# Exploring substitutions in a minibinder against a DUF6879 protein

The target was a DUF6879 domain-containing protein from Pseudonocardiaceae.

Target sequence: MRLGAEWARYFDEFRVSAFRLETRQVYAIPAEQANVELFLAGGDRPAGHNASWRGRIAKIIASGRTVQRAKLVRSPLTDYLRYQRAWGIPGNIAAGEDYRMVDITEGGWGLPDQDFWLFDEVTVVHLDYNPDGTFIGAELVEGADPAQYRHWRDSALSHGVPFGEWDAGAGPAG

Starting binder sequence: MKNYEELDFEELFDELVKMVEAGNLDMDFDELYKLFEDNFEENAGDNIAEYEIFYLQKKDLIEMIEEEKKRQGL

All structures and binding effects described here were predicted by computation, and none was measured in an experiment.

## Alanine 44 to phenylalanine, glutamate 52 to leucine

In the starting design, which served as the first template, the binder's loop residue Ala44 only grazed target Ala31. Glu52, in binder helix 3, formed a salt bridge with the target's Arg20, hydrogen-bonded to its Tyr129 and rested against its Leu127 and Phe135.

Predicted binding was far weaker, and the mutant could not be placed reliably on the target. Leucine can make neither of glutamate's polar bonds, a plausible cause, although Phe44 may have contributed.

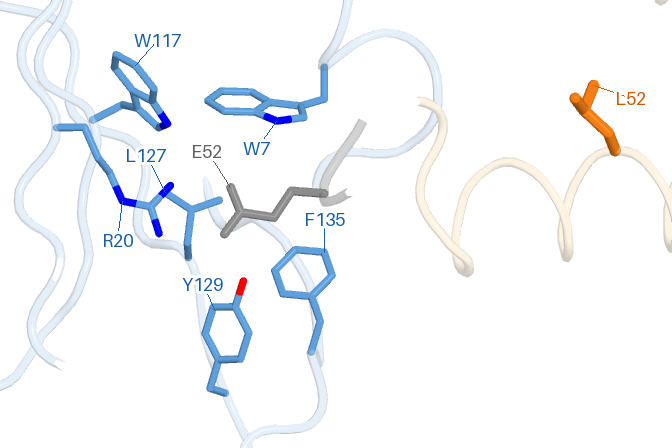
Glutamate 52 to leucine, overlaid on the template's pose, with the old side chain gray, the new one orange and target residues including Arg20, Tyr129 and Phe135 blue. The close-ups each come from a single predicted structure, whose polar contacts are dashed; the text counts only contacts that most of the models share.

## Aspartate 38 to alanine, glutamate 52 to glycine

Asp38, in binder helix 2, sat near another negative charge, target Asp12. It was replaced together with Glu52, the partner of target Arg20.

The modelled interaction became far weaker, with no dependable bound structure. Any relief from charge repulsion was probably outweighed by glycine, which removes the side chain at position 52 and tends to loosen helices.

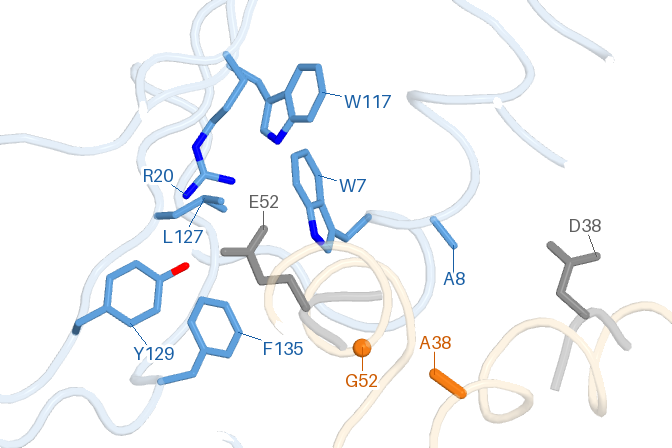
Glutamate 52 to glycine and aspartate 38 to alanine, with target Trp7, Ala8, Arg20 and Tyr129.

## Aspartate 38 to valine, glutamate 52 to serine

This mutant changed the same two acids, one near target Asp12 and the other bonded to target Arg20 and Tyr129.

Again predicted binding was far weaker, and the binder's placement was uncertain. Serine can form hydrogen bonds, but it is uncharged and probably too short to reach glutamate's partners.

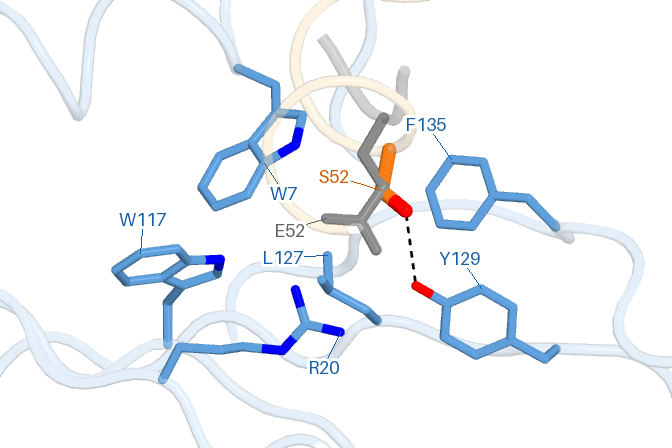
Glutamate 52 to serine, with target Arg20, Leu127, Tyr129 and Phe135.

## Isoleucine 48 to phenylalanine, glutamate 52 to leucine

At the start of binder helix 3, Ile48 lay against target Tyr27 and Tyr80. One turn along, Glu52 held its salt bridge to target Arg20.

The result was a far weaker modelled interaction and no trustworthy complex. The effect of Phe48 could not be separated out, but the loss of Glu52, common to every mutant so far, was the likelier cause.

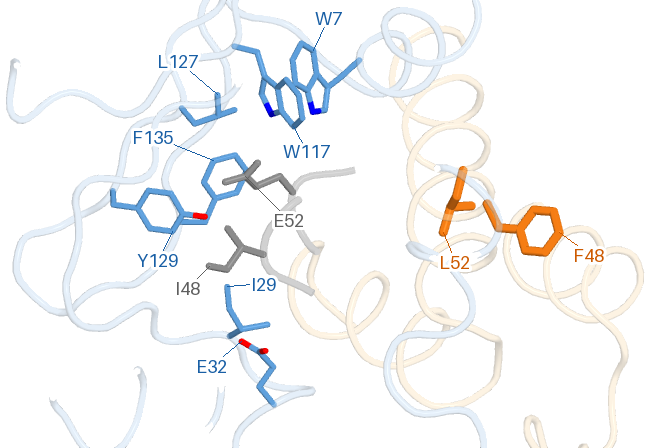
Isoleucine 48 to phenylalanine and glutamate 52 to leucine, overlaid on the template's pose, with target Ile29, Glu32, Tyr129 and Phe135.

## Asparagine 43 to lysine, leucine 56 to tryptophan

Asn43, in binder helix 2, brushed target Ser52, while Leu56 in helix 3 nestled against target Gly4, Trp7 and Phe135.

Predicted binding came out far weaker. Lys43 found no lasting partner, and Trp56 lay against target Arg2, Phe135, Gly137 and Ala138. Binder Glu50 also lost its salt bridge to target Arg56. The indole ring may have been too large for the space beside target Trp7, though the lysine could share the blame.

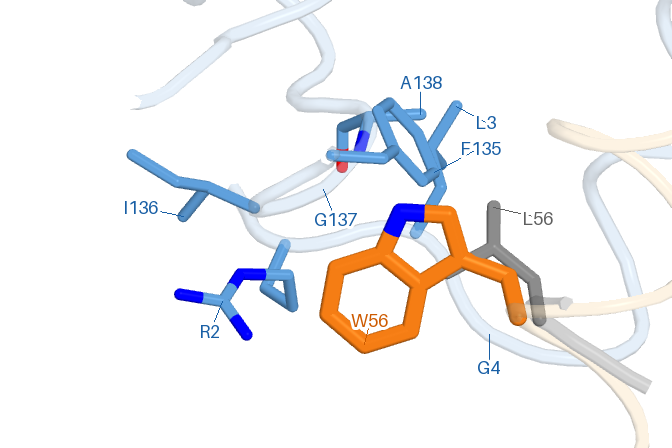
Leucine 56 to tryptophan, with target Arg2, Gly4, Phe135, Gly137 and Ala138.

## Alanine 44 to phenylalanine, aspartate 60 to serine

Binder Ala44 made only glancing contact with target Ala31. Asp60, in helix 3, touched target Gly4 and Ala5 and hydrogen-bonded to the latter's backbone, but also sat near the negative charge of target Glu6.

The modelled interaction got stronger, and this mutant became the template. Phe44 leaned on target Ser52, Ser60 stayed against target Ala5, and binder Glu10 gained a salt bridge to target Arg56. Reduced repulsion, added packing or both could have outweighed the lost hydrogen bond.

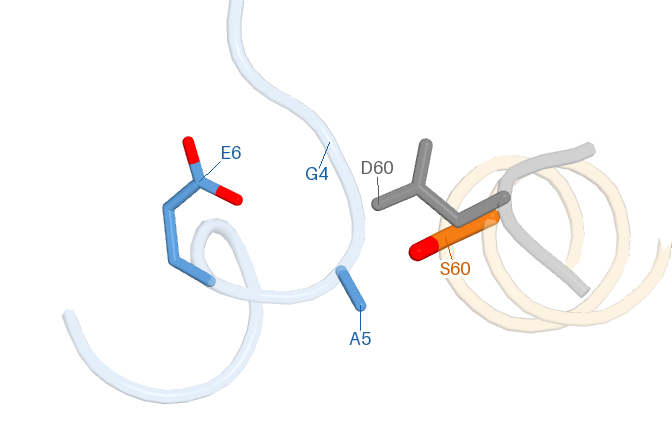
Aspartate 60 to serine, with target Gly4, Ala5 and Glu6.

## Aspartate 14 to glutamate, phenylalanine 44 to alanine

Asp14, in binder helix 1, had no persistent contact with the target, and the recently added Phe44 lay against target Ser52.

Predicted binding was weaker, so the template was kept. Glu14 remained without a partner, and Ala44 merely skimmed target Ala31. Binder Leu35 and Phe36 gained contact with target Ala5, binder Asp38 replaced Glu10 as the partner of target Arg56, and binder Asp46 left target His49. This rearrangement may have been a poor trade, but it could not be assigned to either substitution.

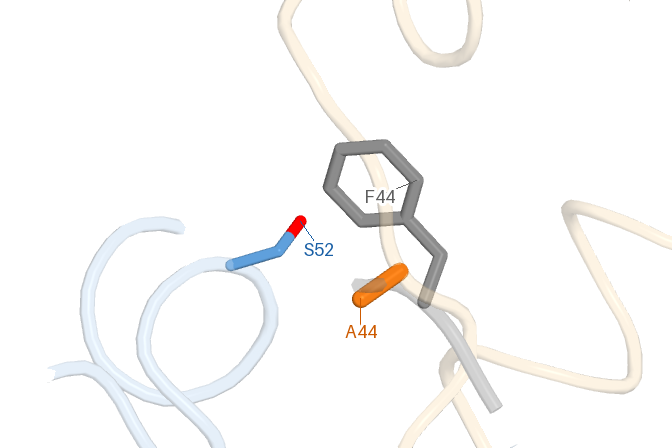
Phenylalanine 44 to alanine, with target Ser52.

## Phenylalanine 44 to alanine, isoleucine 62 to aspartate

Here the removal of Phe44 from beside target Ser52 was paired with a substitution at Ile62, a residue of binder helix 3 that did not steadily engage the target.

This combination made predicted binding stronger, giving a new template with Ser60, Asp62 and the original Ala44. Ala44 lightly touched target Ile29, binder Ile48 gained packing on that same residue, and binder Tyr51 lost contact with target Pro30. Asp62 had no stable partner on the target, so the contacts did not clearly explain the gain. Phenylalanine at position 44 was evidently dispensable in this setting.

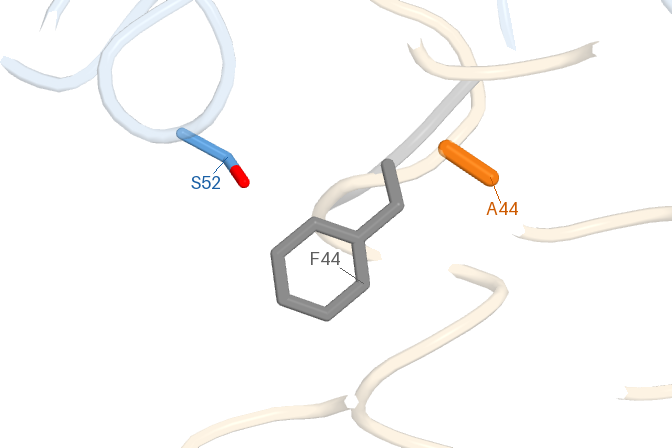
Phenylalanine 44 to alanine, shown beside target Ser52.

## Asparagine 47 to threonine, phenylalanine 54 to tryptophan

The binder's loop residue Asn47 hydrogen-bonded to the target's Asn50 and Asn92 and rested on its Trp53. Phe54, in binder helix 3, touched target Ser52.

The modelled interaction weakened. Thr47 kept only target Asn50, and Trp54 made no consistent contact, although binder Tyr51 and Leu56 picked up target Pro30 and Gly4, respectively. Threonine was probably too short to link both target asparagines, and the packing lost at position 54 may have added to the cost.

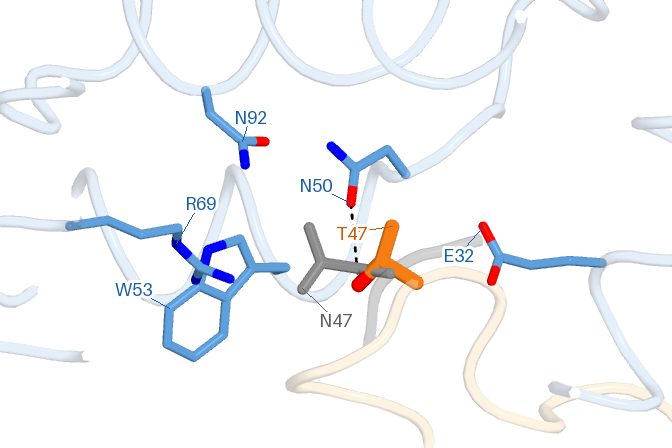
Asparagine 47 to threonine, with target Asn50, Trp53 and Asn92.

## Tyrosine 51 to phenylalanine, glutamate 52 to glutamine

In binder helix 3, Tyr51 sat against target Ile29 and Phe135, while its neighbor Glu52 bonded to target Arg20 and Tyr129.

Predicted binding was far weaker, and no convincing bound arrangement emerged. Glutamine has nearly the shape of glutamate but no charge, which suggested that the salt bridge mattered. The missing tyrosine hydroxyl remained another possible cause.

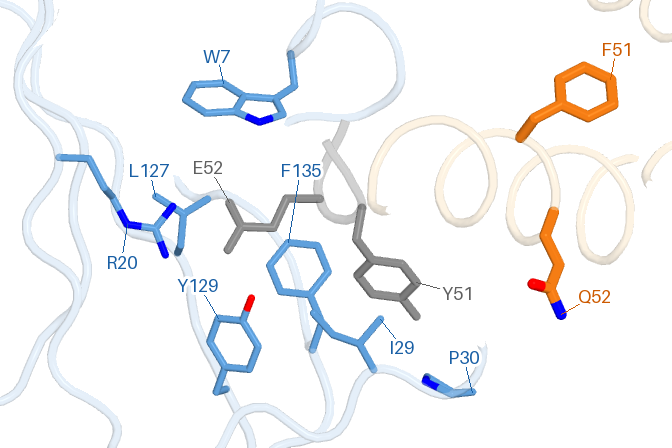
Glutamate 52 to glutamine and tyrosine 51 to phenylalanine, overlaid on the template's pose, with target Arg20, Ile29, Tyr129 and Phe135.

## Aspartate 46 to leucine, isoleucine 53 to aspartate

From the binder's loop, Asp46 touched the target's His49 and hydrogen-bonded to its Asn35 and the backbone of its Asn50. Ile53, in binder helix 3, packed among target Trp7, Ala8, Phe11 and Arg56.

Together the substitutions made the modelled interaction far weaker. Leu46 shifted to target Ala31 and Glu32, and binder Asn47 lost its bond to target Asn50. Asp53 kept target Trp7 and Ala8 and formed a salt bridge with Arg56, but lost Phe11, while binder Glu10 and Phe13 lost their contacts with target Arg56 and Ala5. The new bridge probably could not repay the broken hydrogen bonds and the cost of putting a charge in a greasy patch.

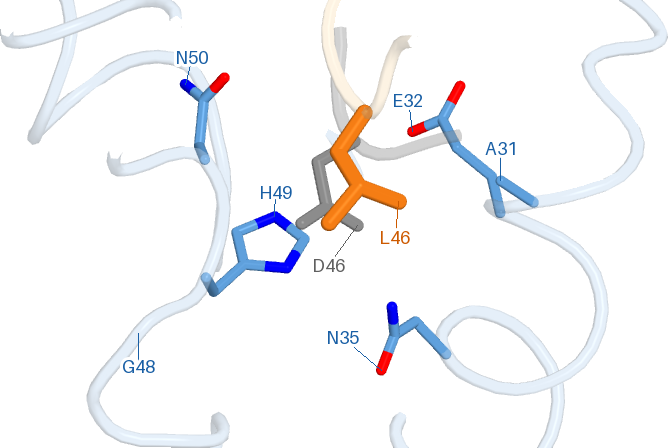
Aspartate 46 to leucine, with target Ala31, Glu32, Asn35, His49 and Asn50.

## Glutamate 52 to aspartate, isoleucine 53 to valine

Each substitution removed one carbon: from Glu52, which reached target Arg20, Leu127, Tyr129 and Phe135, and from Ile53, which touched target Trp7, Ala8, Phe11 and Arg56.

Weaker predicted binding followed. Asp52 kept target Tyr129 and Phe135 but lost Leu127 and the Arg20 salt bridge. Val53 no longer reached target Arg56, and binder Ile48 lost target Tyr80. Length therefore seemed to matter, while the retained charge may explain why this setback was milder than the others involving Glu52.

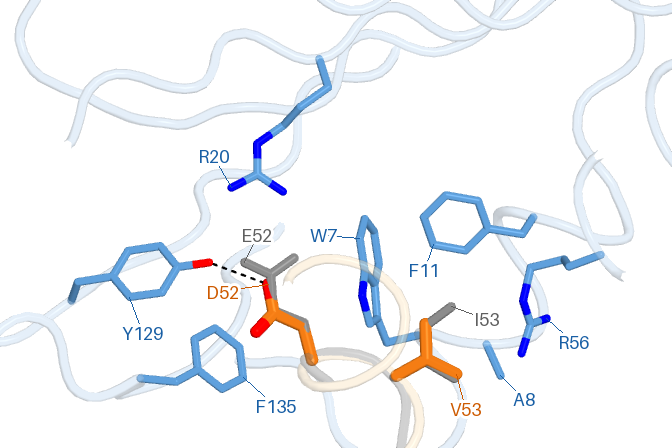
Glutamate 52 to aspartate and isoleucine 53 to valine, with target Trp7, Phe11, Arg20, Arg56 and Tyr129.

## Alanine 49 to arginine, glutamine 57 to asparagine

Along binder helix 3, Ala49 sat against target Trp53 and Gln57 against target Ala5.

The mutant's modelled interaction was far weaker. Arg49 kept target Trp53 and formed a salt bridge with target Glu22, but pressed against the positively charged target Arg69. Asn57 scarcely reached target Ala5 and Ala8. Binder Asn47 and Ile48 lost target Asn92 and Tyr80, respectively, suggesting that arginine's bulk and charge disturbed its neighbors, though the shorter Asn57 may also have hurt.

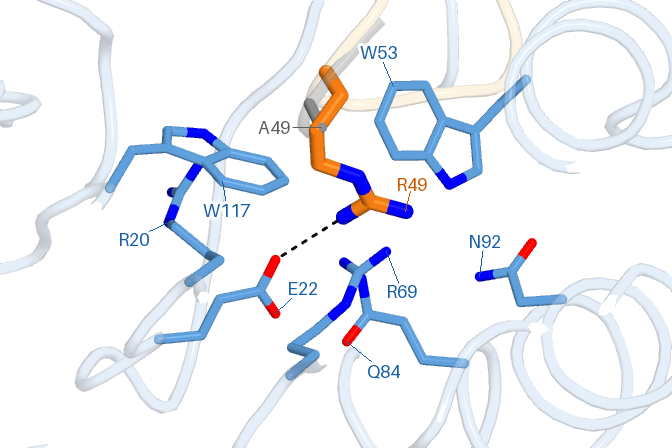
Alanine 49 to arginine, with target Glu22, Trp53, Arg69 and Asn92.

## Glutamate 31 to lysine, glutamine 57 to methionine

Glu31, in binder helix 2, had no regular contact with the target, while Gln57 rested on target Ala5.

Predicted binding was essentially unchanged, and the template stayed. Lys31 found no steady partner, Met57 preserved the contact with target Ala5, and binder Glu10 came near the like charge of target Asp12. Methionine apparently supplied much the same packing as glutamine.

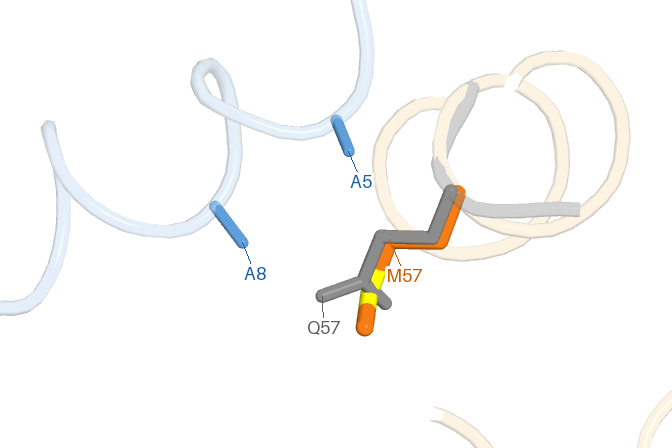
Glutamine 57 to methionine, with target Ala5 and Ala8.

## Alanine 49 to glycine, tyrosine 51 to phenylalanine

Binder Ala49 presented its methyl group to target Trp53, and Tyr51 lay against target Ile29 and Phe135.

The modelled interaction got far weaker, leaving no reliable structure to inspect. Glycine may have cost both packing and helix stability. However, both mutants containing Phe51 fared badly, so the tyrosine hydroxyl could also have mattered.

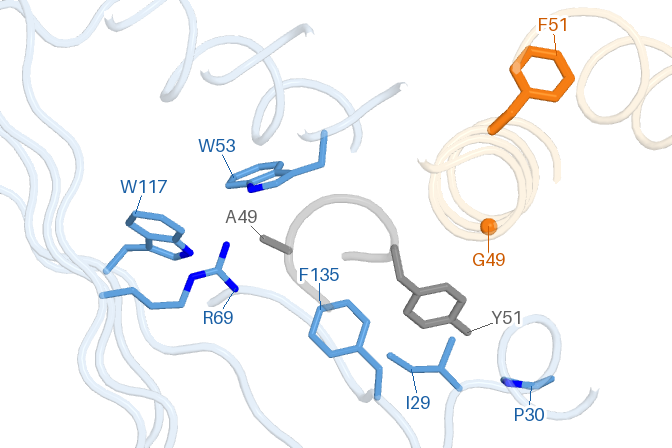
Tyrosine 51 to phenylalanine and alanine 49 to glycine, overlaid on the template's pose, with target Ile29, Pro30, Trp53 and Phe135.

## Asparagine 47 to glutamine, leucine 56 to asparagine

Binder Asn47 linked target Asn50 and Asn92, while Leu56 packed against target Trp7 and Phe135.

Predicted binding proved far weaker, and the binder had no well-defined position. A longer amide may have misaligned the loop's hydrogen bonds, and polar Asn56 was probably a poor match for two aromatic rings.

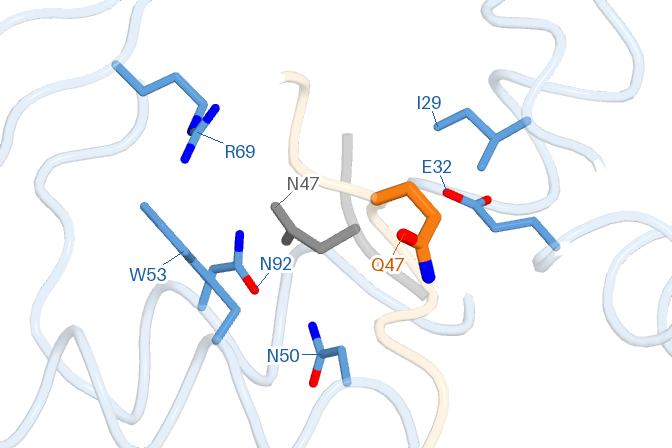
Asparagine 47 to glutamine, with target Asn50, Trp53, Arg69 and Asn92.

## What this target wants from a binder

The best design carried aspartate 60 to serine and isoleucine 62 to aspartate, with position 44 back at alanine. Its predicted binding was far stronger than that of the starting design, and its interface was modelled with confidence.

Final binder sequence: MKNYEELDFEELFDELVKMVEAGNLDMDFDELYKLFEDNFEENAGDNIAEYEIFYLQKKSLDEMIEEEKKRQGL

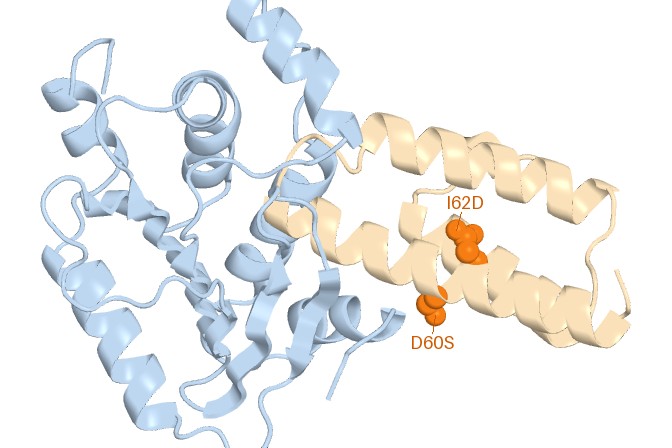
The whole final complex, with the target pale blue, the binder pale orange and the substituted Ser60 and Asp62 side chains as orange spheres.

The predictions favored an interface carried by binder helix 3 and the loop before it. The best-supported preference was for glutamate at position 52, with the charge and reach to engage target Arg20 and Tyr129. Every mutant that replaced it lost ground, although substitutions always came in pairs, so each individual preference remains an inference.

Around that glutamate, the favored designs matched the target's hydrophobic surfaces: Ile48 on target Tyr27, Ile29 and Tyr80, a small Ala49 on target Trp53, Tyr51 and Tyr55 on target Phe135, and aliphatic Ile53 and Leu56 on target Trp7. In the loop, the short polar side chains of Asp46 and Asn47 suited target Asn35, Asn50 and Asn92, while the acids Glu10 and Glu50 paired with target Arg56. Position 57 accepted glutamine or methionine, and a small neutral residue at position 60 appeared to suit the region near target Glu6.

The predictions argued against shortening or neutralizing binder Glu52, disturbing the loop's hydrogen bonds, adding bulk at positions 49 or 56, placing glycine in the contact helix, and putting polar side chains at positions 53 or 56.